# Fitting an antibody to ferrous iron transport protein A

This site on ferrous iron transport protein A, from Oscillospiraceae, poses a mixed chemical problem. Positively charged lysines lie alongside nonpolar methionines and a loop rich in glycine and proline. An antibody must accommodate the charges, cover the nonpolar surface and fit against exposed backbone. All structures and binding effects described here are computational predictions rather than experimental measurements.

Target sequence: MWAEQSVTGRANPAPIGGVIPLAMADAGVEMQVMSVKGKEDTKRFLETLGFTKGSEVSVVNRMGGNVIVRVKESRVAISQSMAAKILCCGKE

Starting antibody Fv: VH: QVQLQQSGAELMKPGASVKISCKATGYTFTNYFMEWVKQRPGHGLEWIGEILMEDGEAHYNEKFKGKATFTADKSSNTAYMQLSSLTSEDSAVYYCARDSYTSYVYFAYWGQGTSVTVSS VL: DIKMTQSPSSMYASLGERVTITCKASQDIDSLLNWFQQKPGKSPKTLIYRAKYLADGVPSRFSGSGSGQDYSLTISSLEYEDMGIYYCLQYYTDPYTFGSGTKLEIK

Here is the predicted structure of the unmutated complex.
């Protein structure tokens, strides 16, 4: 198996079809929510914040252990572990 | 590059418990889900559930609630699955799997598998 | 639970042949489907993600298509190394569920 050629830090942008957790997304990249993972209480909580399938989402910045996220028209701060439960893909 | 290294084969008696490990190497971040999958000989694949390494929150396929218990040790980047009250139905190969964060592929990396055999 | 009906369960094909394997989901899964290859004694290897995107390092003779409930994996020109069992997996909703597998043998 040949080694990957793209091993630099932010060398490659996410492919359009790629699935990433919101916690790992680059700031300013427009995406949409694919699904929300976790226990039912966690899923309901994140859904009440606007993280529902198809919602437009982007990372604004990161502060300590939190991710500042724009979801639809709102900005919210969530922990890295909460952001990891929101799976996203790039907008086409 | 992430690699998943699982613990070795286990021969168990009915009623016992077994704990399988899956160590991720390559990158040491913990904001990812580790997936667990069961494969019985001659049968397909079954998703057991998943655990977020960062906070230890687990979510199980209903079929495996009470059978499987996940834990994670984020300092060693190692996930564990314990199977309790073993029966012959638990004889299978068990895999861990996770996403690639450099290629953004879901279920991109798979462990080599851990064979569990429950003898009568 | 979403049932994944995979067809055929097994098949023989010749080198250089075009091969198509299908998965039908019991409901719309919004293309949240991967294809895997498993060789004897080995762990699964991801070929296609999100129904149509080729995973890194996978030969371009593999392609995926479909939407809604109906999905296909195609090998444009079969090679000897393509022998194995192929599975689909839906991850639209939990529990995530696999197809029953397609054993591909070369005659």
């Amino acid at each position: 198996m040949w080694a990957e050629q793209s091993v630099t830090g932010r060398a490659n942008p996410a492919p359009i079809g790629g699935v990433i957790p919101l916690a790992m997304a680059d700031a300013g990249v427009e995406m949409q929510v694919m699904s929300v993972k976790g226990k039912e209480d966690t899923k309901r909580f994140l859904e009440t914040l606007g993280f529902t399938k198809g919602s437009e989402v982007s990372v604004v910045n990161r502060m300590g252990g939190n991710v500042i996220v724009r979801v639809k028209e709102s900005r919210v701060a969530i922990s890295q572990s909460m952001a990891a439960k929101i799976l996203c893909c790039g907008k086409e | 590059q992430v690699q998943l290294q699982q613990s070795g084969a286990e021969l168990m008696k009915p009623g016992a418990s077994v704990k399988i490990s899956c160590k991720a190497t390559g990158y040491t971040f913990t904001n990812y889900f580790m997936e667990w999958v069961k494969q019985r000989p001659g049968h397909g694949l079954e998703w057991i559930g998943e655990i977020l390494m960062e906070d230890g929150e687990a979510h199980y396929n209903e079929k495996f609630k009470g059978k499987a218990t996940f834990t994670a040790d984020k300092s060693s980047n190692t996930a564990y699955m314990q199977l309790s009250s073993l029966t012959s139905e638990d004889s299978a190969v068990y895999y861990c799997a996770r996403d690639s964060y450099t290629s953004y592929v879901y279920f991109a990396y798979w462990g080599q598998g851990t064979s569990v055999t429950v003898s009568s | 639970d979403i049932k994944m009906t995979q067809s055929p369960s097994s098949m023989y094909a010749s080198l250089g042949e075009r091969v198509t394997i299908t998965c039908k989901a019991s409901q719309d899964i919004d293309s949240l489907l991967n294809w895997f290859q498993q060789k004897p004694g080995k762990s699964p290897k991801t070929l296609i993600y999100r129904a149509k995107y080729l995973a890194d390092g996978v030969p371009s003779r593999f392609s995926g298509s479909g939407s809604g409930q109906d999905y296909s994996l195609t090998i444009s020109s079969l090679e000897y190394e393509d022998m194995g069992i192929y599975y689909c997996l839906q991850y639209y909703t939990d529990p995530y569920t696999f197809g029953s597998g397609t054993k591909l043998e070369i005659k």

Numbering runs sequentially along each chain, without an antibody numbering scheme. Each variant is built on and compared with the working design, the best so far.

## Heavy-chain Tyr27 to Val and light-chain Tyr92 to Asn

Predicted binding is improved by heavy-chain Tyr27 to Val with light-chain Tyr92 to Asn. In CDR-L3, Tyr92 rests against target Lys53, whereas Asn92 hydrogen-bonds to it, and a small amide plausibly suits that charged tip better. Heavy-chain position 27 makes little contact either way, and heavy-chain Asn31 lets go of target Gln80. Neither substitution is tested alone, and both enter the working design.

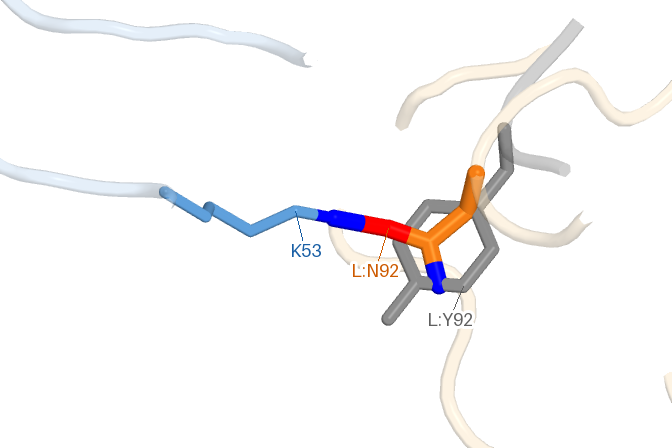
Light-chain Tyr92 to Asn beside target Lys53, with the old side chain gray, the new one orange and the target blue. These views use one predicted model apiece and draw its polar contacts as dashes; the text counts only contacts that most of the models share.

## Heavy-chain Val27 to Tyr and Tyr104 to His

Heavy-chain Val27 to Tyr and Tyr104 to His leave predicted binding essentially unchanged. In CDR-H3, either ring lies along target Pro15, Gly18, Val19 and Ile20, with histidine also reaching Ala14. The hydrogen bond to target Val19 joins backbone to backbone and survives the exchange. Tyr27 finds no lasting partner, and neither substitution is kept.

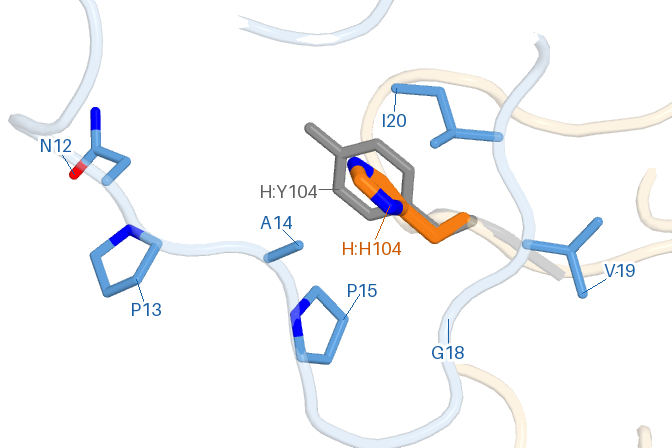
Heavy-chain Tyr104 to His near target Ala14, Pro15, Gly18, Val19 and Ile20.

## Heavy-chain Glu57 to Ala and Ala58 to Glu

The variant with heavy-chain Glu57 to Ala and Ala58 to Glu ranks far worse and is dropped. Glu57, in CDR-H2, forms a salt bridge with target Lys85 and hydrogen-bonds to Thr42 and the Lys39 backbone, while Ala58 only grazes Lys39. The variant cannot be placed reliably, so its contacts are unknown. An acid one position along apparently cannot replace that network.

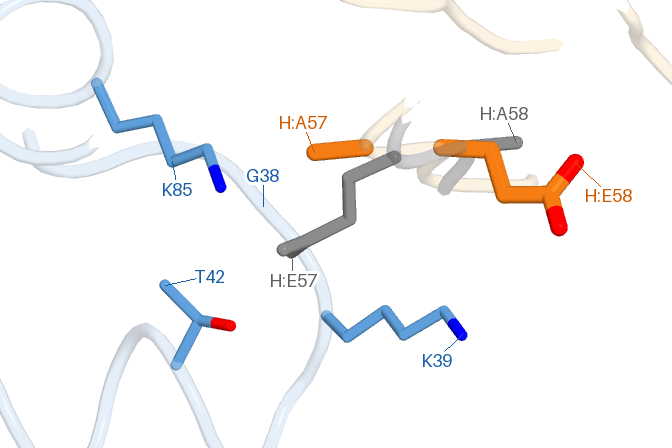
Heavy-chain Glu57 to Ala and Ala58 to Glu, overlaid on the earlier pose near target Gly38, Lys39, Thr42 and Lys85.

## Heavy-chain Tyr32 to Phe and light-chain Tyr53 to Ser

Heavy-chain Tyr32 to Phe with light-chain Tyr53 to Ser is expected to hurt. Phe32 gains contact with target Pro21 and Met24, but the small serine gives up most of the CDR-L2 tyrosine's cover of target Ile16 and Gly17. Hydrogen bonds from heavy-chain Tyr104 and light-chain Arg50 to that loop's backbone also disappear. These losses may outweigh the gain, and the working design stands.

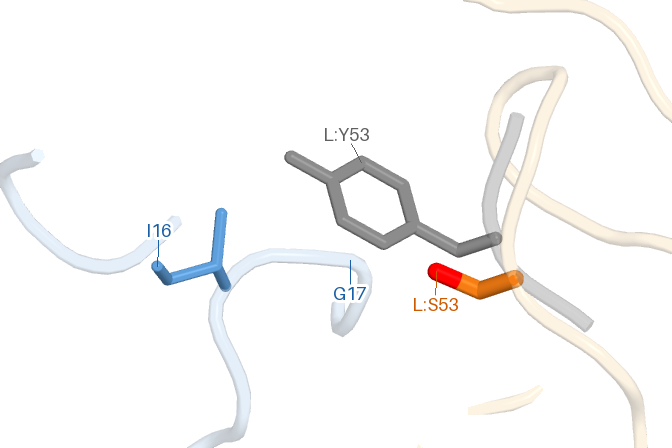
Light-chain Tyr53 to Ser beside target Ile16 and Gly17.

## Heavy-chain Tyr104 to Arg and light-chain Asp30 to Glu

With heavy-chain Tyr104 to Arg and light-chain Asp30 to Glu, predicted binding is reduced. Arg104 keeps the backbone bond to target Val19 but trades Pro15 for Ala14. Glu30 forms a salt bridge with target Lys53, which Asp30 hardly reaches. Losing a ring against proline may be costly, though the contacts give no clear explanation. Both are discarded.

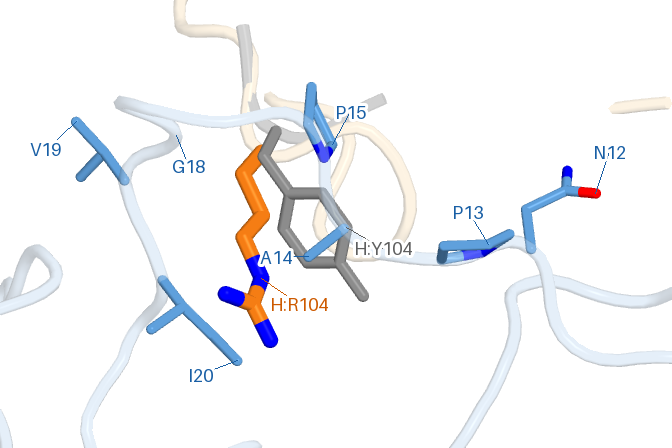
Heavy-chain Tyr104 to Arg near target Ala14, Pro15, Gly18, Val19 and Ile20.

## Heavy-chain Asn31 to Phe and Tyr104 to Ser

Combining heavy-chain Asn31 to Phe and Tyr104 to Ser gives a variant that ranks worse. In CDR-H1, Phe31 retains contact with target Ala84 and adds Met24 and Gln80. Ser104, however, has no stable hold on the target loop, suggesting that even the backbone bond needs a sizeable side chain to seat it. Neither is carried forward.

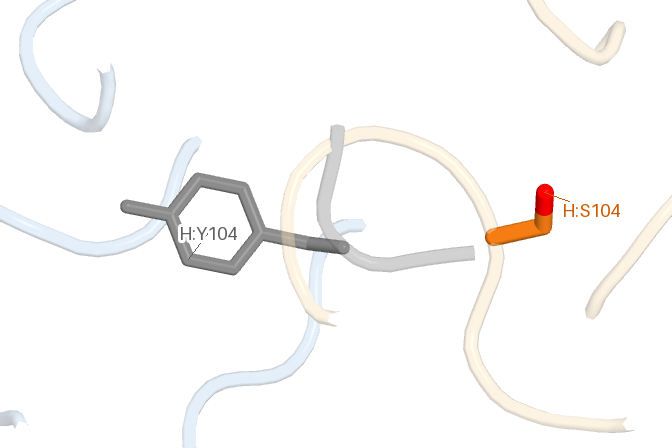
Heavy-chain Tyr104 to Ser, with the old antibody overlaid on the new pose and no target residue close enough to draw.

## Heavy-chain Tyr32 to Arg and light-chain Tyr91 to Asn

Predicted binding is reduced by heavy-chain Tyr32 to Arg with light-chain Tyr91 to Asn. Tyr32 has no steady contact, and Arg32 merely brushes target Pro21 and Met24, which offer its charge no partner. Asn91 loses the tyrosine's contact with target Met34. Either substitution may be too polar for its surroundings, and the pair is set aside.

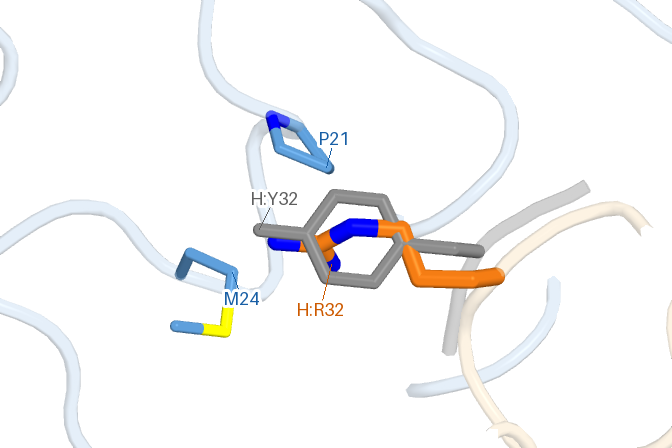
Heavy-chain Tyr32 to Arg near target Pro21 and Met24.

## Heavy-chain Asn31 to Asp and light-chain Asn92 to Tyr

Heavy-chain Asn31 to Asp plus light-chain Asn92 to Tyr ranks worse and is not kept. Asp31 leaves target Ala84 and hydrogen-bonds to Gln80. Tyr92 again leans on target Lys53 without the asparagine's hydrogen bond. This fits a preference for Asn92, although the new charge at position 31 could also contribute.

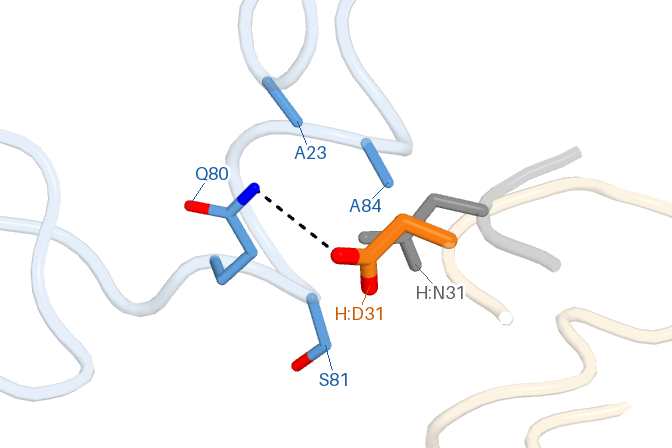
Heavy-chain Asn31 to Asp among target Ala23, Gln80, Ser81 and Ala84.

## Heavy-chain Glu57 to Gln and light-chain Tyr53 to Phe

Heavy-chain Glu57 to Gln with light-chain Tyr53 to Phe is expected to hurt greatly. Glutamine is about the size of glutamate but neutral, and it holds none of the contacts with target Lys39, Thr42 or Lys85. Heavy-chain Leu52 also parts from Lys85. Phe53 keeps target Gly17 while losing Ile16, a milder change, so the missing charge is the likelier cause. Both are rejected.

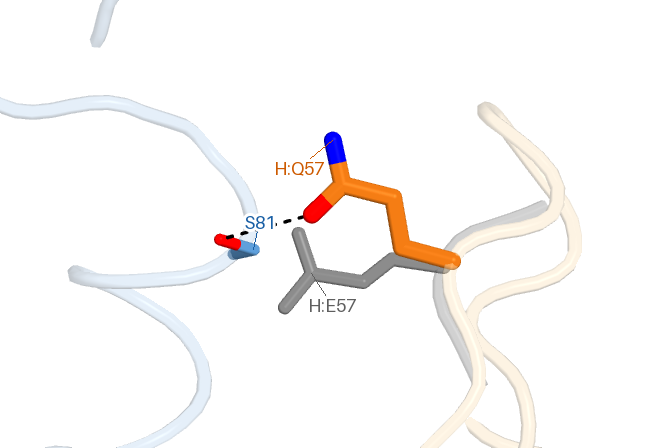
Heavy-chain Glu57 to Gln near target Ser81, with the old antibody overlaid on the new pose.

## Heavy-chain Asn31 to Gln and Glu50 to Asp

Together, heavy-chain Asn31 to Gln and Glu50 to Asp are expected to help. Each alters reach while preserving chemistry. The longer amide moves from target Ala84 to Gln80, and the shorter CDR-H2 acid keeps its salt bridge with target Lys37. Heavy-chain Tyr106 and light-chain Arg50 both gain contact with target Met34, suggesting a closer overall fit. The pair joins the working design.

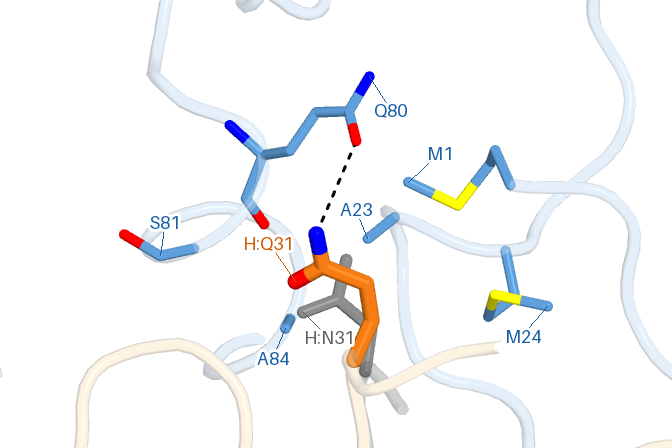
Heavy-chain Asn31 to Gln near target Ala23, Met24, Gln80 and Ala84.

## Light-chain Asp30 to Thr and Tyr91 to Phe

Light-chain Asp30 to Thr and Tyr91 to Phe reduce predicted binding. In the current working design, Asp30 of CDR-L1 forms a salt bridge with target Lys53, which threonine replaces with a hydrogen bond. Target Met34 loses contact with both position 91 and heavy-chain Tyr106. The lost charge or the looser packing could be responsible, and neither substitution stays.

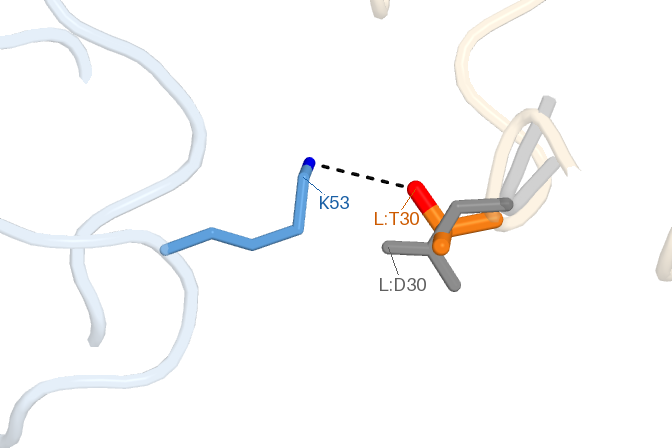
Light-chain Asp30 to Thr beside target Lys53.

## Heavy-chain Gln31 to Asn and light-chain Asn92 to Tyr

Returning heavy-chain Gln31 to Asn and light-chain Asn92 to Tyr yields a variant that ranks worse. Asn31 hydrogen-bonds to the target Gln80 backbone, and position 92 now bonds to target Lys53 through its own backbone. Meanwhile, heavy-chain Tyr106 loses target Val19 and Met34, and light-chain Arg50 also loses Met34. The hydrogen bonds apparently do not repay that packing, so the working design is retained.

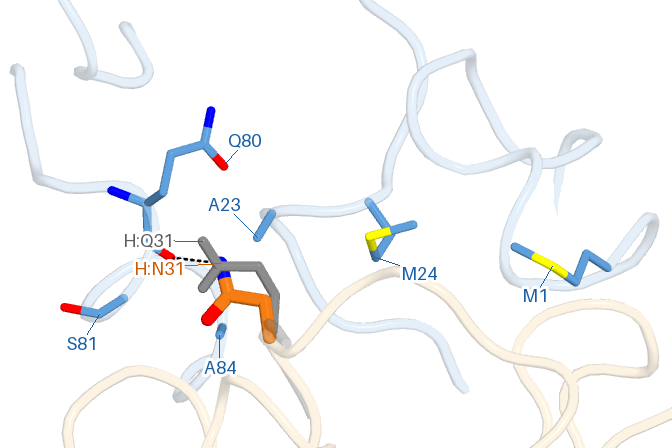
Heavy-chain Gln31 to Asn near target Ala23, Met24, Gln80 and Ala84.

## Heavy-chain Phe29 to His and Phe33 to Arg

With heavy-chain Phe29 to His and Phe33 to Arg, predicted binding is sharply reduced. Phe29 touches target Glu4 and Met24, while Phe33 lies against target Lys37 and Lys85. No dependable model of the new complex emerges. Arginine between lysines would plausibly be repelled, and histidine may suit methionine less well. The variant is dropped.

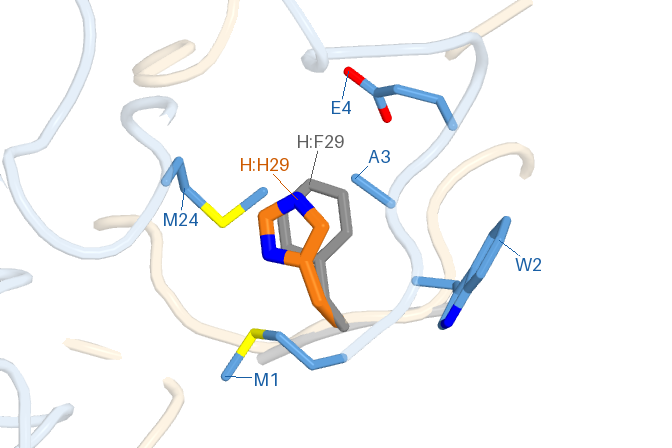
Heavy-chain Phe29 to His, overlaid on the earlier pose near target Met1, Trp2, Ala3, Glu4 and Met24.

## Heavy-chain Val27 to Tyr and Tyr104 to His, revisited

Made alongside heavy-chain Gln31 and Asp50, heavy-chain Val27 to Tyr and Tyr104 to His improve predicted binding. His104 preserves the loop contacts and backbone bond and adds packing against target Val19, while Tyr27 remains unengaged. Heavy-chain Tyr32 takes over target Pro21 from heavy-chain Tyr101 and joins Gln31 against target Met24. Both substitutions are kept. The same pair is neutral on the earlier design, so its value seems to depend on the surrounding residues.

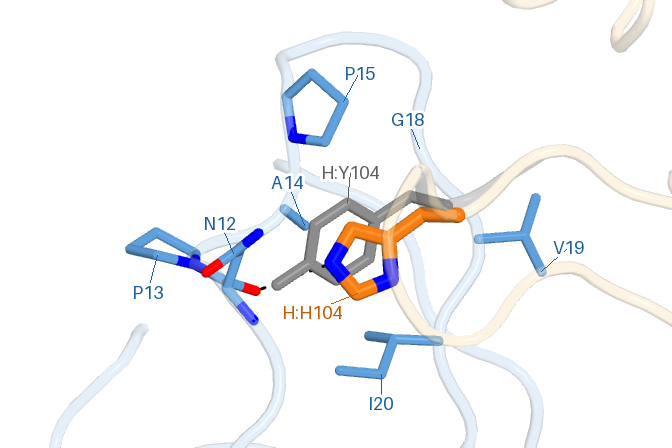
Heavy-chain Tyr104 to His near target Ala14, Pro15, Gly18, Val19 and Ile20.

## Light-chain Arg50 to Glu and Tyr91 to Arg

The variant carrying light-chain Arg50 to Glu and Tyr91 to Arg ranks far worse. Arg50 bonds to the target Gly17 backbone and stretches across Val19, Met34 and Cys89, whereas Glu50 reaches only Gly17 and Gly18. Arg91 gives up target Met34 and brings a positive charge close to Lys37. The antibody shifts on the target, probably through both repulsion and lost packing. Neither is adopted.

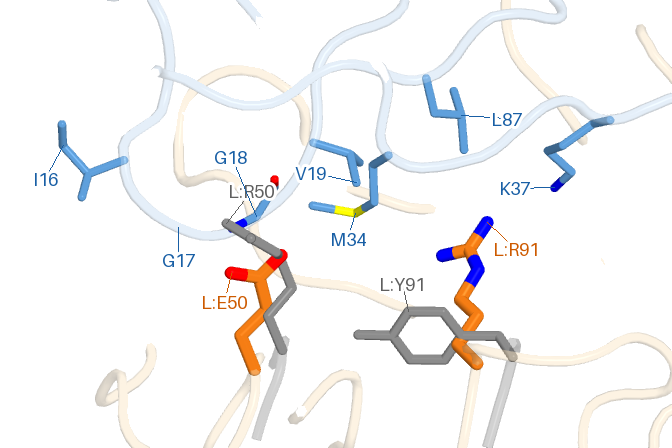
Light-chain Arg50 to Glu and Tyr91 to Arg near target Gly17, Gly18, Val19, Met34 and Lys37.

## Heavy-chain Ser103 to Lys and light-chain Asp94 to Glu

Heavy-chain Ser103 to Lys with light-chain Asp94 to Glu is expected to hurt. Position 103 only skims the target loop either way, and both acids form a salt bridge with target Lys43. Light-chain Arg50 loses its hydrogen bond to target Gly17, but other contacts are gained, leaving the cause unclear. The working design stays as it is.

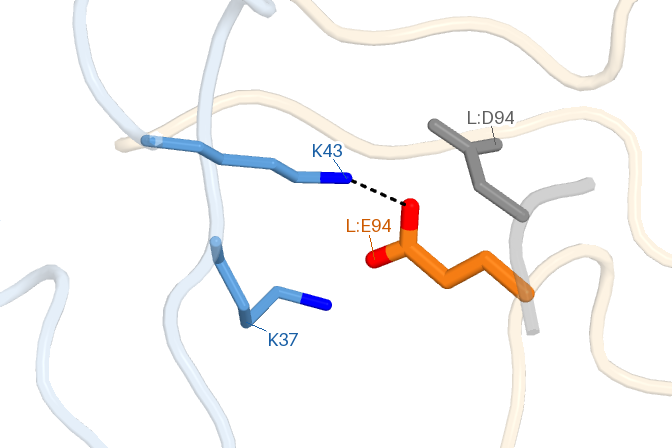
Light-chain Asp94 to Glu near target Lys37 and Lys43.

## The resulting design

The best design carries heavy-chain Asn31 to Gln, Glu50 to Asp and Tyr104 to His, plus light-chain Tyr92 to Asn. Heavy-chain position 27 is back to tyrosine. The design ranks far better than the start, and its interface is predicted with confidence.

Final antibody Fv: VH: QVQLQQSGAELMKPGASVKISCKATGYTFTQYFMEWVKQRPGHGLEWIGDILMEDGEAHYNEKFKGKATFTADKSSNTAYMQLSSLTSEDSAVYYCARDSYTSHVYFAYWGQGTSVTVSS VL: DIKMTQSPSSMYASLGERVTITCKASQDIDSLLNWFQQKPGKSPKTLIYRAKYLADGVPSRFSGSGSGQDYSLTISSLEYEDMGIYYCLQYNTDPYTFGSGTKLEIK

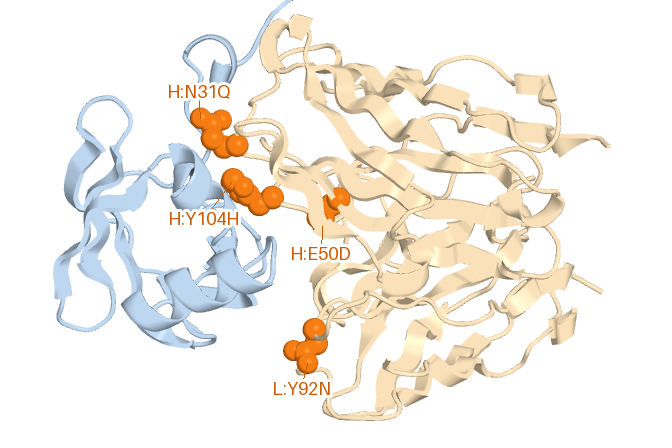
The whole final complex, with the target pale blue, the antibody pale orange and side chains that differ from the start as orange spheres.

## What this target wants from a binder

Because the substitutions come in pairs, preferences at single positions are inferences. The predictions chiefly favor acids facing the target's lysines: heavy-chain Asp55 and Glu57 at Lys85, heavy-chain Glu35 and Asp50 at Lys37, light-chain Asp94 at Lys43, and light-chain Asp30, supported by the Asn92 amide, at Lys53.

Along the target loop from Ala14 to Ile20, they favor a ring at heavy-chain 104, with histidine in the best design, together with light-chain Arg50 and Tyr53. Around target Met24, they favor heavy-chain Phe29, Tyr32 and the long neutral amide of Gln31. Aromatic side chains also suit light-chain 91, as tyrosine against target Met34, and heavy-chain 33, as phenylalanine against target Lys37 and Lys85.

The predictions weigh most heavily against variants that move or neutralize heavy-chain Glu57, place arginine near target Lys37, or reverse the charge of light-chain Arg50. They also disfavor shrinking the side chains that cover the loop, and accepting a new polar contact at the expense of existing packing.